# Recognizing a helical face of FliJ

A phenylalanine sits among tyrosines, arginines and glutamines on the helical surface of the flagellar protein FliJ from Atopomonas, the target of an 88-residue minibinder. Every structure and binding effect described here is computed, not measured.

Target sequence: MADARIQRLMPAVMLAEKAEREAARVLGQCQQQLQGALNKLEELEQYRGEYQANWLESGRKGVSADWIQRYQRFLAQLDTAIMQQQQVVSLRRNHQEKAALQWRARQGRLEALRKVIERYRAEAAHKGALAEQKQLDELVARSHWRNRQP

Starting binder: SKVKSELKIIKMMLSLMEHFMDNYKIPKELNDKYDKYYREYKKLEDEVDDSDDDDDDDELLKEASELELSLEKALDDVVAIVKKQQKQ

Predicted starting complex, target first:
């Protein structure tokens, strides 16, 4: 016995399920983009440390002013990239947070629809059991008065 | 090895240039320079053998130094463009 209310809701459930899956896919993409941005930031910070170590190892410290200026110039270029990669990380983090909120909202919608369907199924089962019991009661009552004789 | 140390610096410069190219609108001329210098770096890397004695190979060190200088100039141009785009 299919409850007409449940059948009427099924397109909305299917749409909510599809929306939840799409939101989950978008969240996954945002998570991967954030991880990529974090990896690039770590790489740039590592390059900065390696450059300073290579400079000290080569014995170039304390030489000409021109050479020191070249060293400081490259560090400033690295610092420019690091600062801007930090902004990329912040943007990707905001995107991931928004996607996570959207995904949670779609989950909530889907859960609400499933609870309504569960309620309708319970109501339909209760009505069917009540109708069956009423029919049995009528059969017993009919059998009882037929057996009355005189 | 001094040649290997210079190659590490060159690779860092190429990686930094690539970072700016990935995140900013960089003119095709500078993108082409990146591709050229990356190929030169790979050629130098292949020419360096498993021997770590780069002090005896003045030609490789000269080639690495010339590539490093070229990258410095290209990076200066890229950073100037990046800073102009930031002020917009």
């Amino acid at each position: 016995m299919a409850d007409a209310r449940i059948q009427r809701l099924m397109p909305a459930v299917m749409l909510a399920e599809k929306a939840e899956r799409e939101a989950a896919r978008v969240l996954g993409q945002c998570q991967q983009q954030l991880q990529g941005a974090l990896n690039k930031l770590e790489e740039l910070e590592q390059y900065r440390g390696e450059y300073q170590a290579n400079w000290l190892e080569s014995g170039r410290k304390g030489v000409s002013a021109d050479w020191i200026q070249r060293y400081q110039r490259f560090l400033a270029q690295l610092d420019t990239a690091i600062m801007q990669q930090q902004q990329v990380v912040s943007l990707r983090r905001n995107h991931q947070e928004k996607a996570a909120l959207q995904w949670r909202a779609r989950q909530g919608r889907l859960e609400a629809l499933r609870k309504v369907i569960e309620r309708y199924r319970a109501e339909a089962a209760h009505k069917g059991a009540l109708a069956e019991q009423k029919q049995l009661d009528e059969l017993v009552a009919r059998s009882h008065w037929r057996n009355r004789q005189p | 090895s001094k040649v290997k140390s210079e190659l590490k610096i060159i690779k860092m410069m190429l990686s930094l240039m690539e970072h700016f190219m990935d995140n900013y609108k960089i003119p095709k001329e500078l993108n082409d320079k990146y591709d050229k210098y990356y190929r030169e770096y790979k050629k130098l890397e292949d020419e360096v053998d498993d021997s770590d004695d780069d002090d005896d190979d003045d030609e490789l060190l000269k080639e690495a130094s010339e590539l490093e200088l070229s990258l410095e100039k290209a990076l200066d141009d890229v950073v100037a463009i990046v800073k102009k785009q930031q002020k917009q």

Initially, binder Met12, Met13, Leu16 and Leu75 surround that phenylalanine, target Phe74. The binder's first helix also meets target Tyr47 and Tyr51, while its third forms salt bridges with target Arg70 and Arg73. Each round edits the baseline, the best design so far.

## Round 1: glutamate 72 to methionine, lysine 83 to glutamine

Predicted affinity is essentially unchanged, and the baseline stays. Binder position 72 trades its salt bridge with target Arg70 for packing against Arg73 and Phe74, which may compensate. Position 83 still only grazes target Thr80, while binder His19 loses contact with target Ala81 and Gln85.

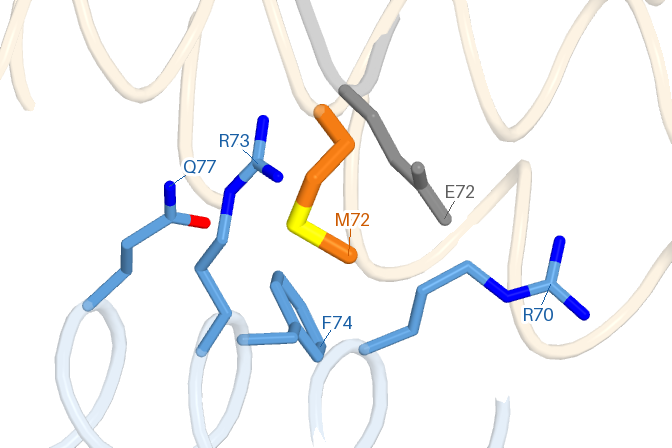
Glutamate 72 to methionine, with the old side chain gray, the new one orange, and target Arg70, Arg73, Phe74 and Gln77 blue. In every panel, a dashed line is a polar contact in that particular model; the discussion ignores those that don't recur across predictions.

## Round 2: tyrosine 24 to tryptophan, valine 79 to lysine

This pair underperforms in silico and is dropped. In the baseline, the binder's loop residue Tyr24 hydrogen-bonds to target Gln84, and Val79 rests against target Gln77. Larger replacements may fit poorly, but the variant cannot be placed reliably, so its contacts are unknown.

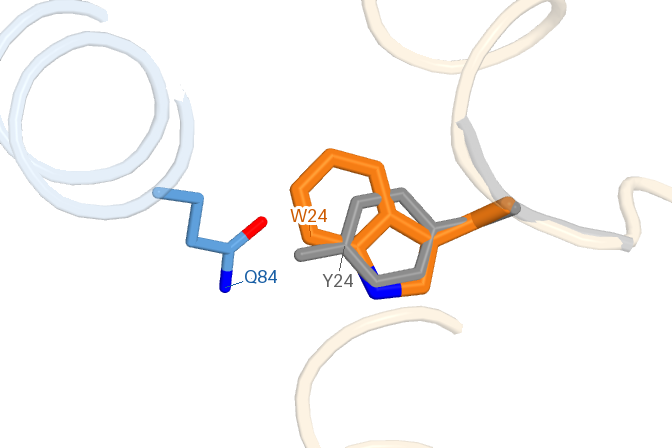
Tyrosine 24 to tryptophan, overlaid on the baseline pose beside target Gln84.

## Round 3: isoleucine 9 to aspartate

The edit is predicted to diminish binding, so isoleucine stays. Binder Asp9 still touches target Tyr51 and gains a salt bridge with Arg60, but binder Met12 loses target Tyr47. The new charge pair probably does not repay placing a carboxylate against an aromatic ring.

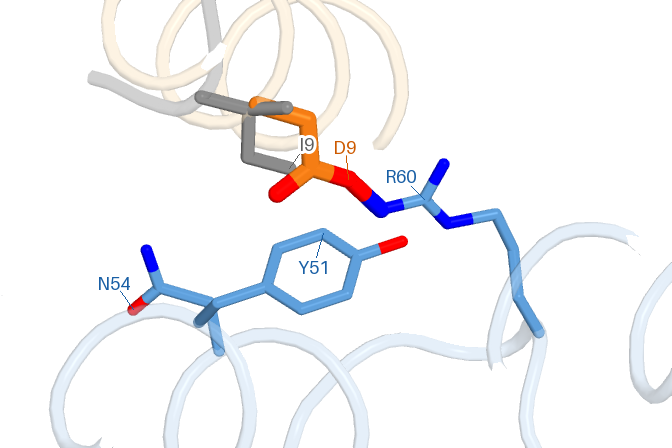
Isoleucine 9 to aspartate, with target Tyr51, Asn54 and Arg60.

## Round 4: isoleucine 9 to tyrosine, glutamate 72 to tryptophan

Predicted affinity is far lower, and neither edit is kept. Bulky rings replace the binder side chains that meet target Tyr51 and Arg70. Crowding is plausible, although no dependable model of the complex emerges to show it.

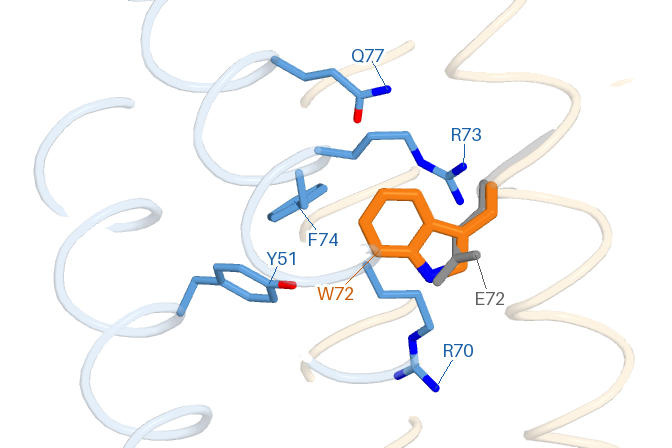
Glutamate 72 to tryptophan, with target Tyr51, Arg70, Arg73, Phe74 and Gln77.

## Round 5: tyrosine 24 to phenylalanine, aspartate 50 to alanine

The modelled interface improves, and both edits enter the baseline. Lacking a hydroxyl, binder Phe24 lies against target Gln84 without hydrogen-bonding to it. Binder His19 now bonds to that glutamine, and binder Gln86 lets go. Binder position 50 makes no persistent target contact in either form, though alanine may stabilize the second helix. Neither edit can be credited alone.

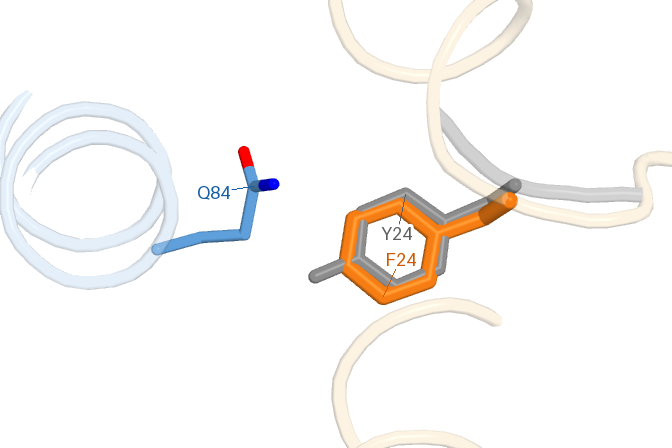
Tyrosine 24 to phenylalanine, beside target Gln84.

## Round 6: glutamate 68 to arginine, glutamate 72 to aspartate

The variant underperforms in silico and is set aside. In the baseline, both third-helix glutamates pair with target Arg70. Binder Arg68 finds no lasting partner, and the shorter Asp72 keeps only the bridge to target Arg73. Bringing positive charge near Arg70 while removing its partners likely accounts for the loss.

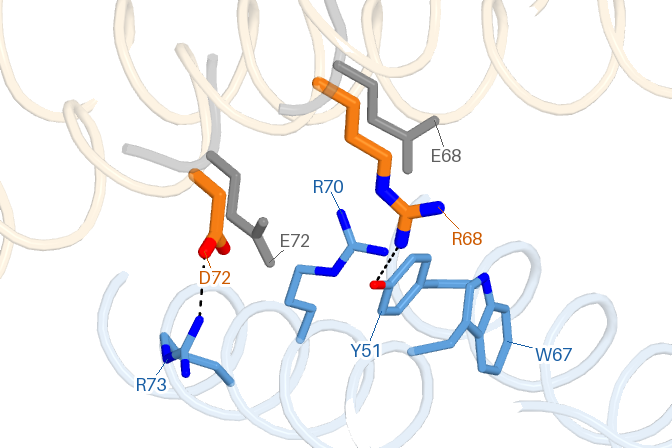
Glutamate 68 to arginine and glutamate 72 to aspartate, with target Tyr51, Trp67, Arg70 and Arg73.

## Round 7: methionine 13 to phenylalanine

Predicted affinity is lower, so methionine remains. Either binder side chain touches target Phe74, and the contacts do not explain the difference. A flexible chain may simply follow the target's ring better than a rigid one.

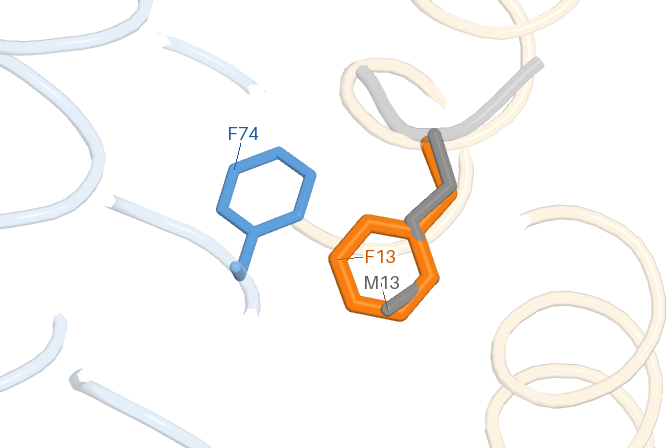
Methionine 13 to phenylalanine, beside target Phe74.

## Round 8: isoleucine 9 to alanine, glutamate 72 to aspartate

The pair roughly matches the baseline in silico and is not adopted. Binder Ala9 only brushes target Tyr51 and Asn54, and Asp72 again bridges to target Arg73 alone. A new backbone hydrogen bond between binder Ser5 and target Asn54 may help offset packing lost here and around binder His19 and Phe20.

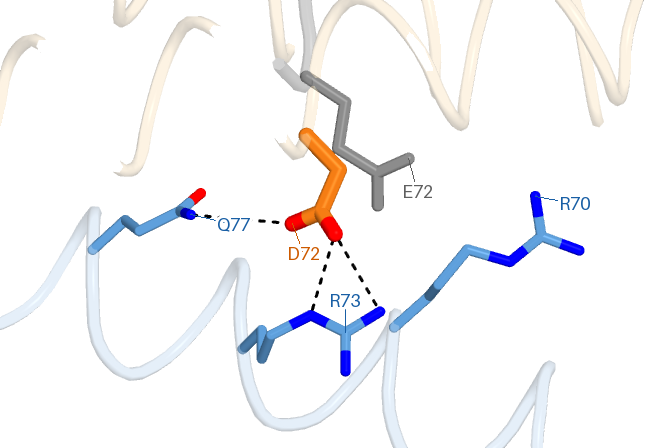
Glutamate 72 to aspartate, with target Arg70, Arg73 and Gln77.

## Round 9: lysine 8 to glutamine, methionine 12 to leucine

Together these edits are predicted to boost binding, and both are carried forward. Binder Gln8 meets target Asn54, where lysine had no stable contact. Leu12 retains target Tyr47, Glu50 and Tyr51 but releases Phe74. The gain comes despite losing the hydrogen bond from binder Ser15 to target Tyr47 and the bridge from binder Asp22 to target Lys40. The first helix may sit more snugly, through either edit or both.

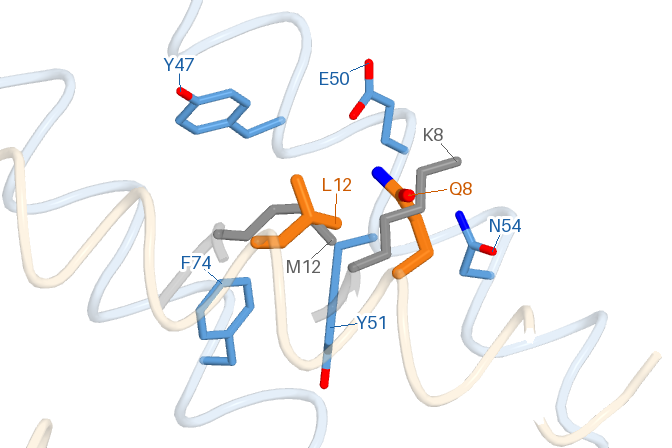
Lysine 8 to glutamine and methionine 12 to leucine, with target Tyr47, Glu50, Tyr51, Asn54 and Phe74.

## Round 10: isoleucine 9 to glutamate, leucine 16 to glutamate

The modelled interface deteriorates sharply, and the baseline stands. Binder Ile9 normally covers target Tyr51 and Asn54, while Leu16 nestles among target Phe74, Gln77 and Leu78. The variant has no trustworthy bound arrangement, probably because burying charges on this largely nonpolar surface is costly.

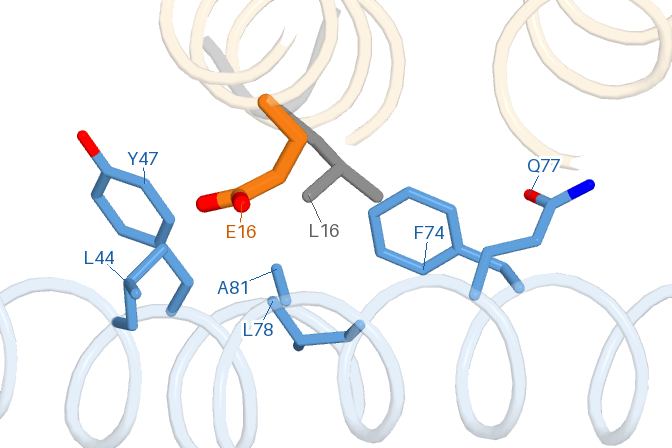
Leucine 16 to glutamate, overlaid on the baseline pose with target Leu44, Tyr47, Phe74, Gln77, Leu78 and Ala81.

## Round 11: serine 5 to lysine, glutamate 72 to aspartate

Lower predicted affinity rules this pair out. Binder Lys5 touches target Glu57, as serine does, without forming a salt bridge. Position 72 switches from target Arg70 to Arg73, and binder Gln8 loses target Asn54. Either shift could contribute.

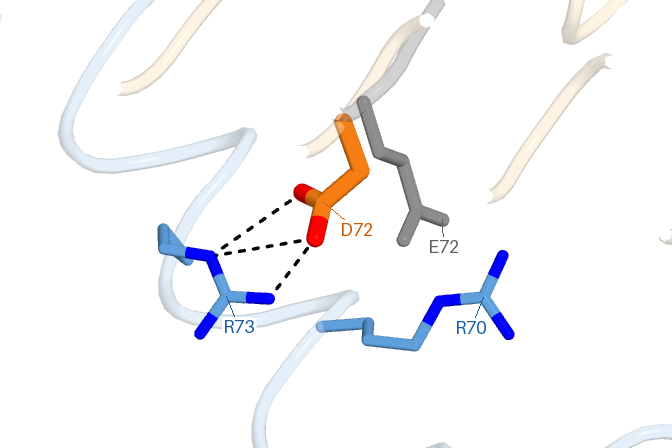
Glutamate 72 to aspartate, with target Arg70 and Arg73.

## Round 12: serine 15 to valine, asparagine 23 to phenylalanine

This variant underperforms badly in silico and is discarded. Binder position 15 stays against target Tyr47, and Phe23 covers target Gln84 and Val88, where asparagine only skims Gln84. However, binder Gln8 and Ile9 lose target Asn54, and Leu12 exchanges target Glu50 for Phe74. The added bulk may tilt the first helix, gaining contact at one end at the other's expense.

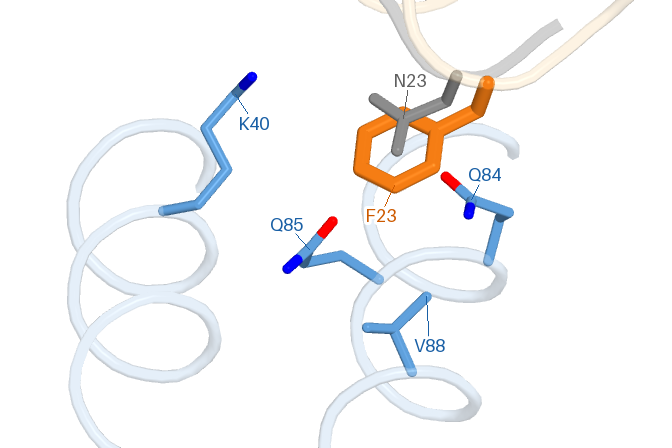
Asparagine 23 to phenylalanine, with target Lys40, Gln84, Gln85 and Val88.

## Round 13: asparagine 23 to glutamine

Predicted binding holds level, and asparagine is retained. The longer amide only grazes target Gln84 and Val88, while binder His19 loses target Ala81. Similar chemistry at the rim appears to matter little.

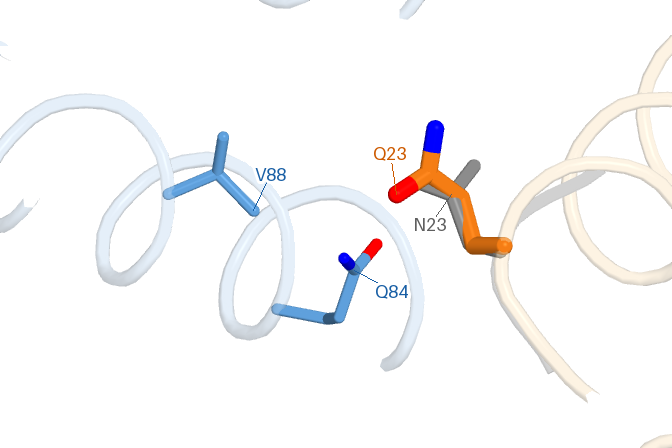
Asparagine 23 to glutamine, with target Gln84 and Val88.

## Round 14: leucine 75 to tryptophan, valine 79 to alanine

These edits are predicted to diminish binding greatly and are not kept. In the baseline's third helix, Leu75 meets target Phe74 and joins Val79 against target Gln77. Enlarging one while shrinking the other may spoil that fit, though the variant's placement is too uncertain to tell.

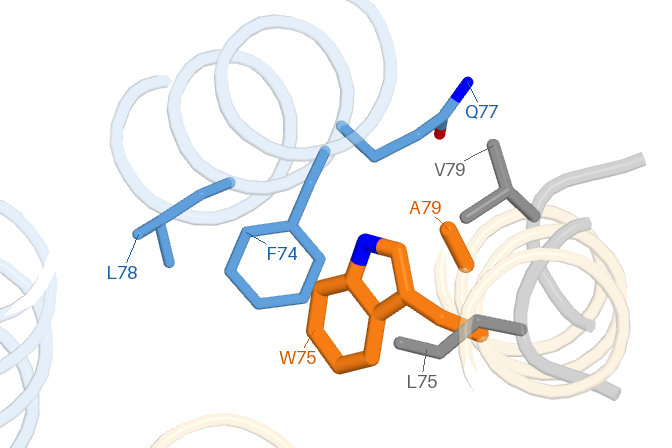
Leucine 75 to tryptophan and valine 79 to alanine, with target Phe74, Gln77 and Leu78.

## Round 15: isoleucine 9 to leucine, leucine 16 to tryptophan

Predicted affinity is much lower, leaving the baseline in place. No reliable complex is obtained. The edit beside target Tyr51 is conservative, so the likelier cause is tryptophan overfilling the space among target Phe74, Gln77 and Leu78, although it is not tested alone.

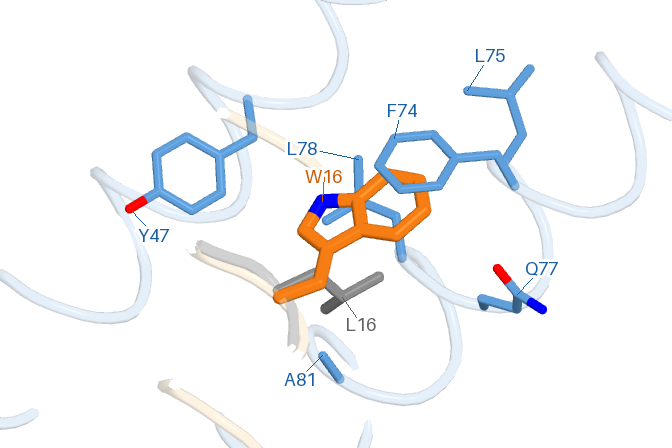
Leucine 16 to tryptophan, overlaid on the baseline pose with target Tyr47, Phe74, Leu75, Gln77, Leu78 and Ala81.

## Round 16: histidine 19 to tyrosine

Tyrosine outperforms histidine in silico and joins the baseline. Binder Tyr19 keeps the contacts with target Lys40, Leu44 and Ala81. It gives up the hydrogen bond to target Gln84, but lies against Gln84 and Gln85 and hydrogen-bonds to the latter's side chain and backbone. The longer, hydroxyl-tipped ring seems to suit this partly polar patch, even as binder Glu68 loses its bridge to target Arg70.

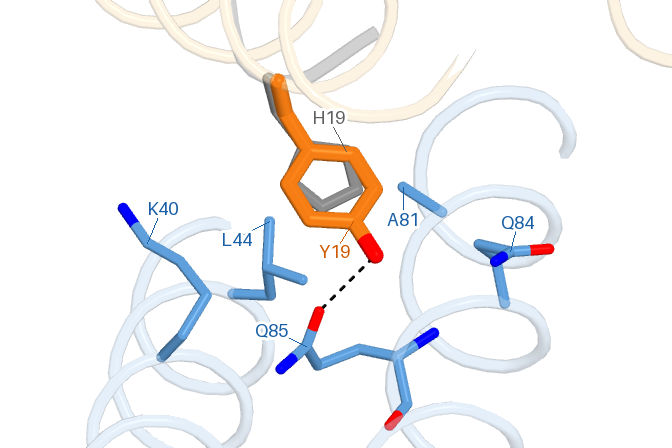
Histidine 19 to tyrosine, with target Lys40, Leu44, Ala81, Gln84 and Gln85.

## The final design

The best design comes from round 16 and carries Gln8, Leu12, Tyr19, Phe24 and Ala50. It far outperforms the starting binder in silico, and its interface is modelled with confidence.

Final binder: SKVKSELQIIKLMLSLMEYFMDNFKIPKELNDKYDKYYREYKKLEDEVDASDDDDDDDELLKEASELELSLEKALDDVVAIVKKQQKQ

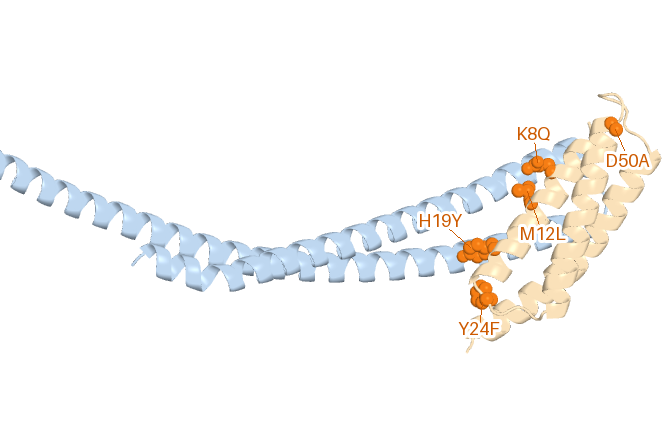
The final complex, with the target pale blue, the binder pale orange and the edited side chains as orange spheres.

## What FliJ wants from a binder

The predictions favor medium-sized nonpolar side chains at the center: binder Ile9 and Leu12 against the target's tyrosines, and Met13, Leu16 and Leu75 around target Phe74, with binder Val79 alongside. Tyrosine at binder position 19, combining packing with hydrogen bonds to target Gln85, is the only gain traced to a single edit. Gln8, Leu12, Phe24 and Ala50 are favored as members of pairs.

At the edge, binder Glu6, Glu68, Glu72 and Asp76 complement the target's arginines, although some variants give up a salt bridge at no net predicted cost. The models disfavor aspartate at binder position 9 and phenylalanine at 13. Paired edits also suggest avoiding charge at 16, tryptophan at 16 or 75, and arginine at 68. A new contact appears to help only when the rest of the interface stays well seated.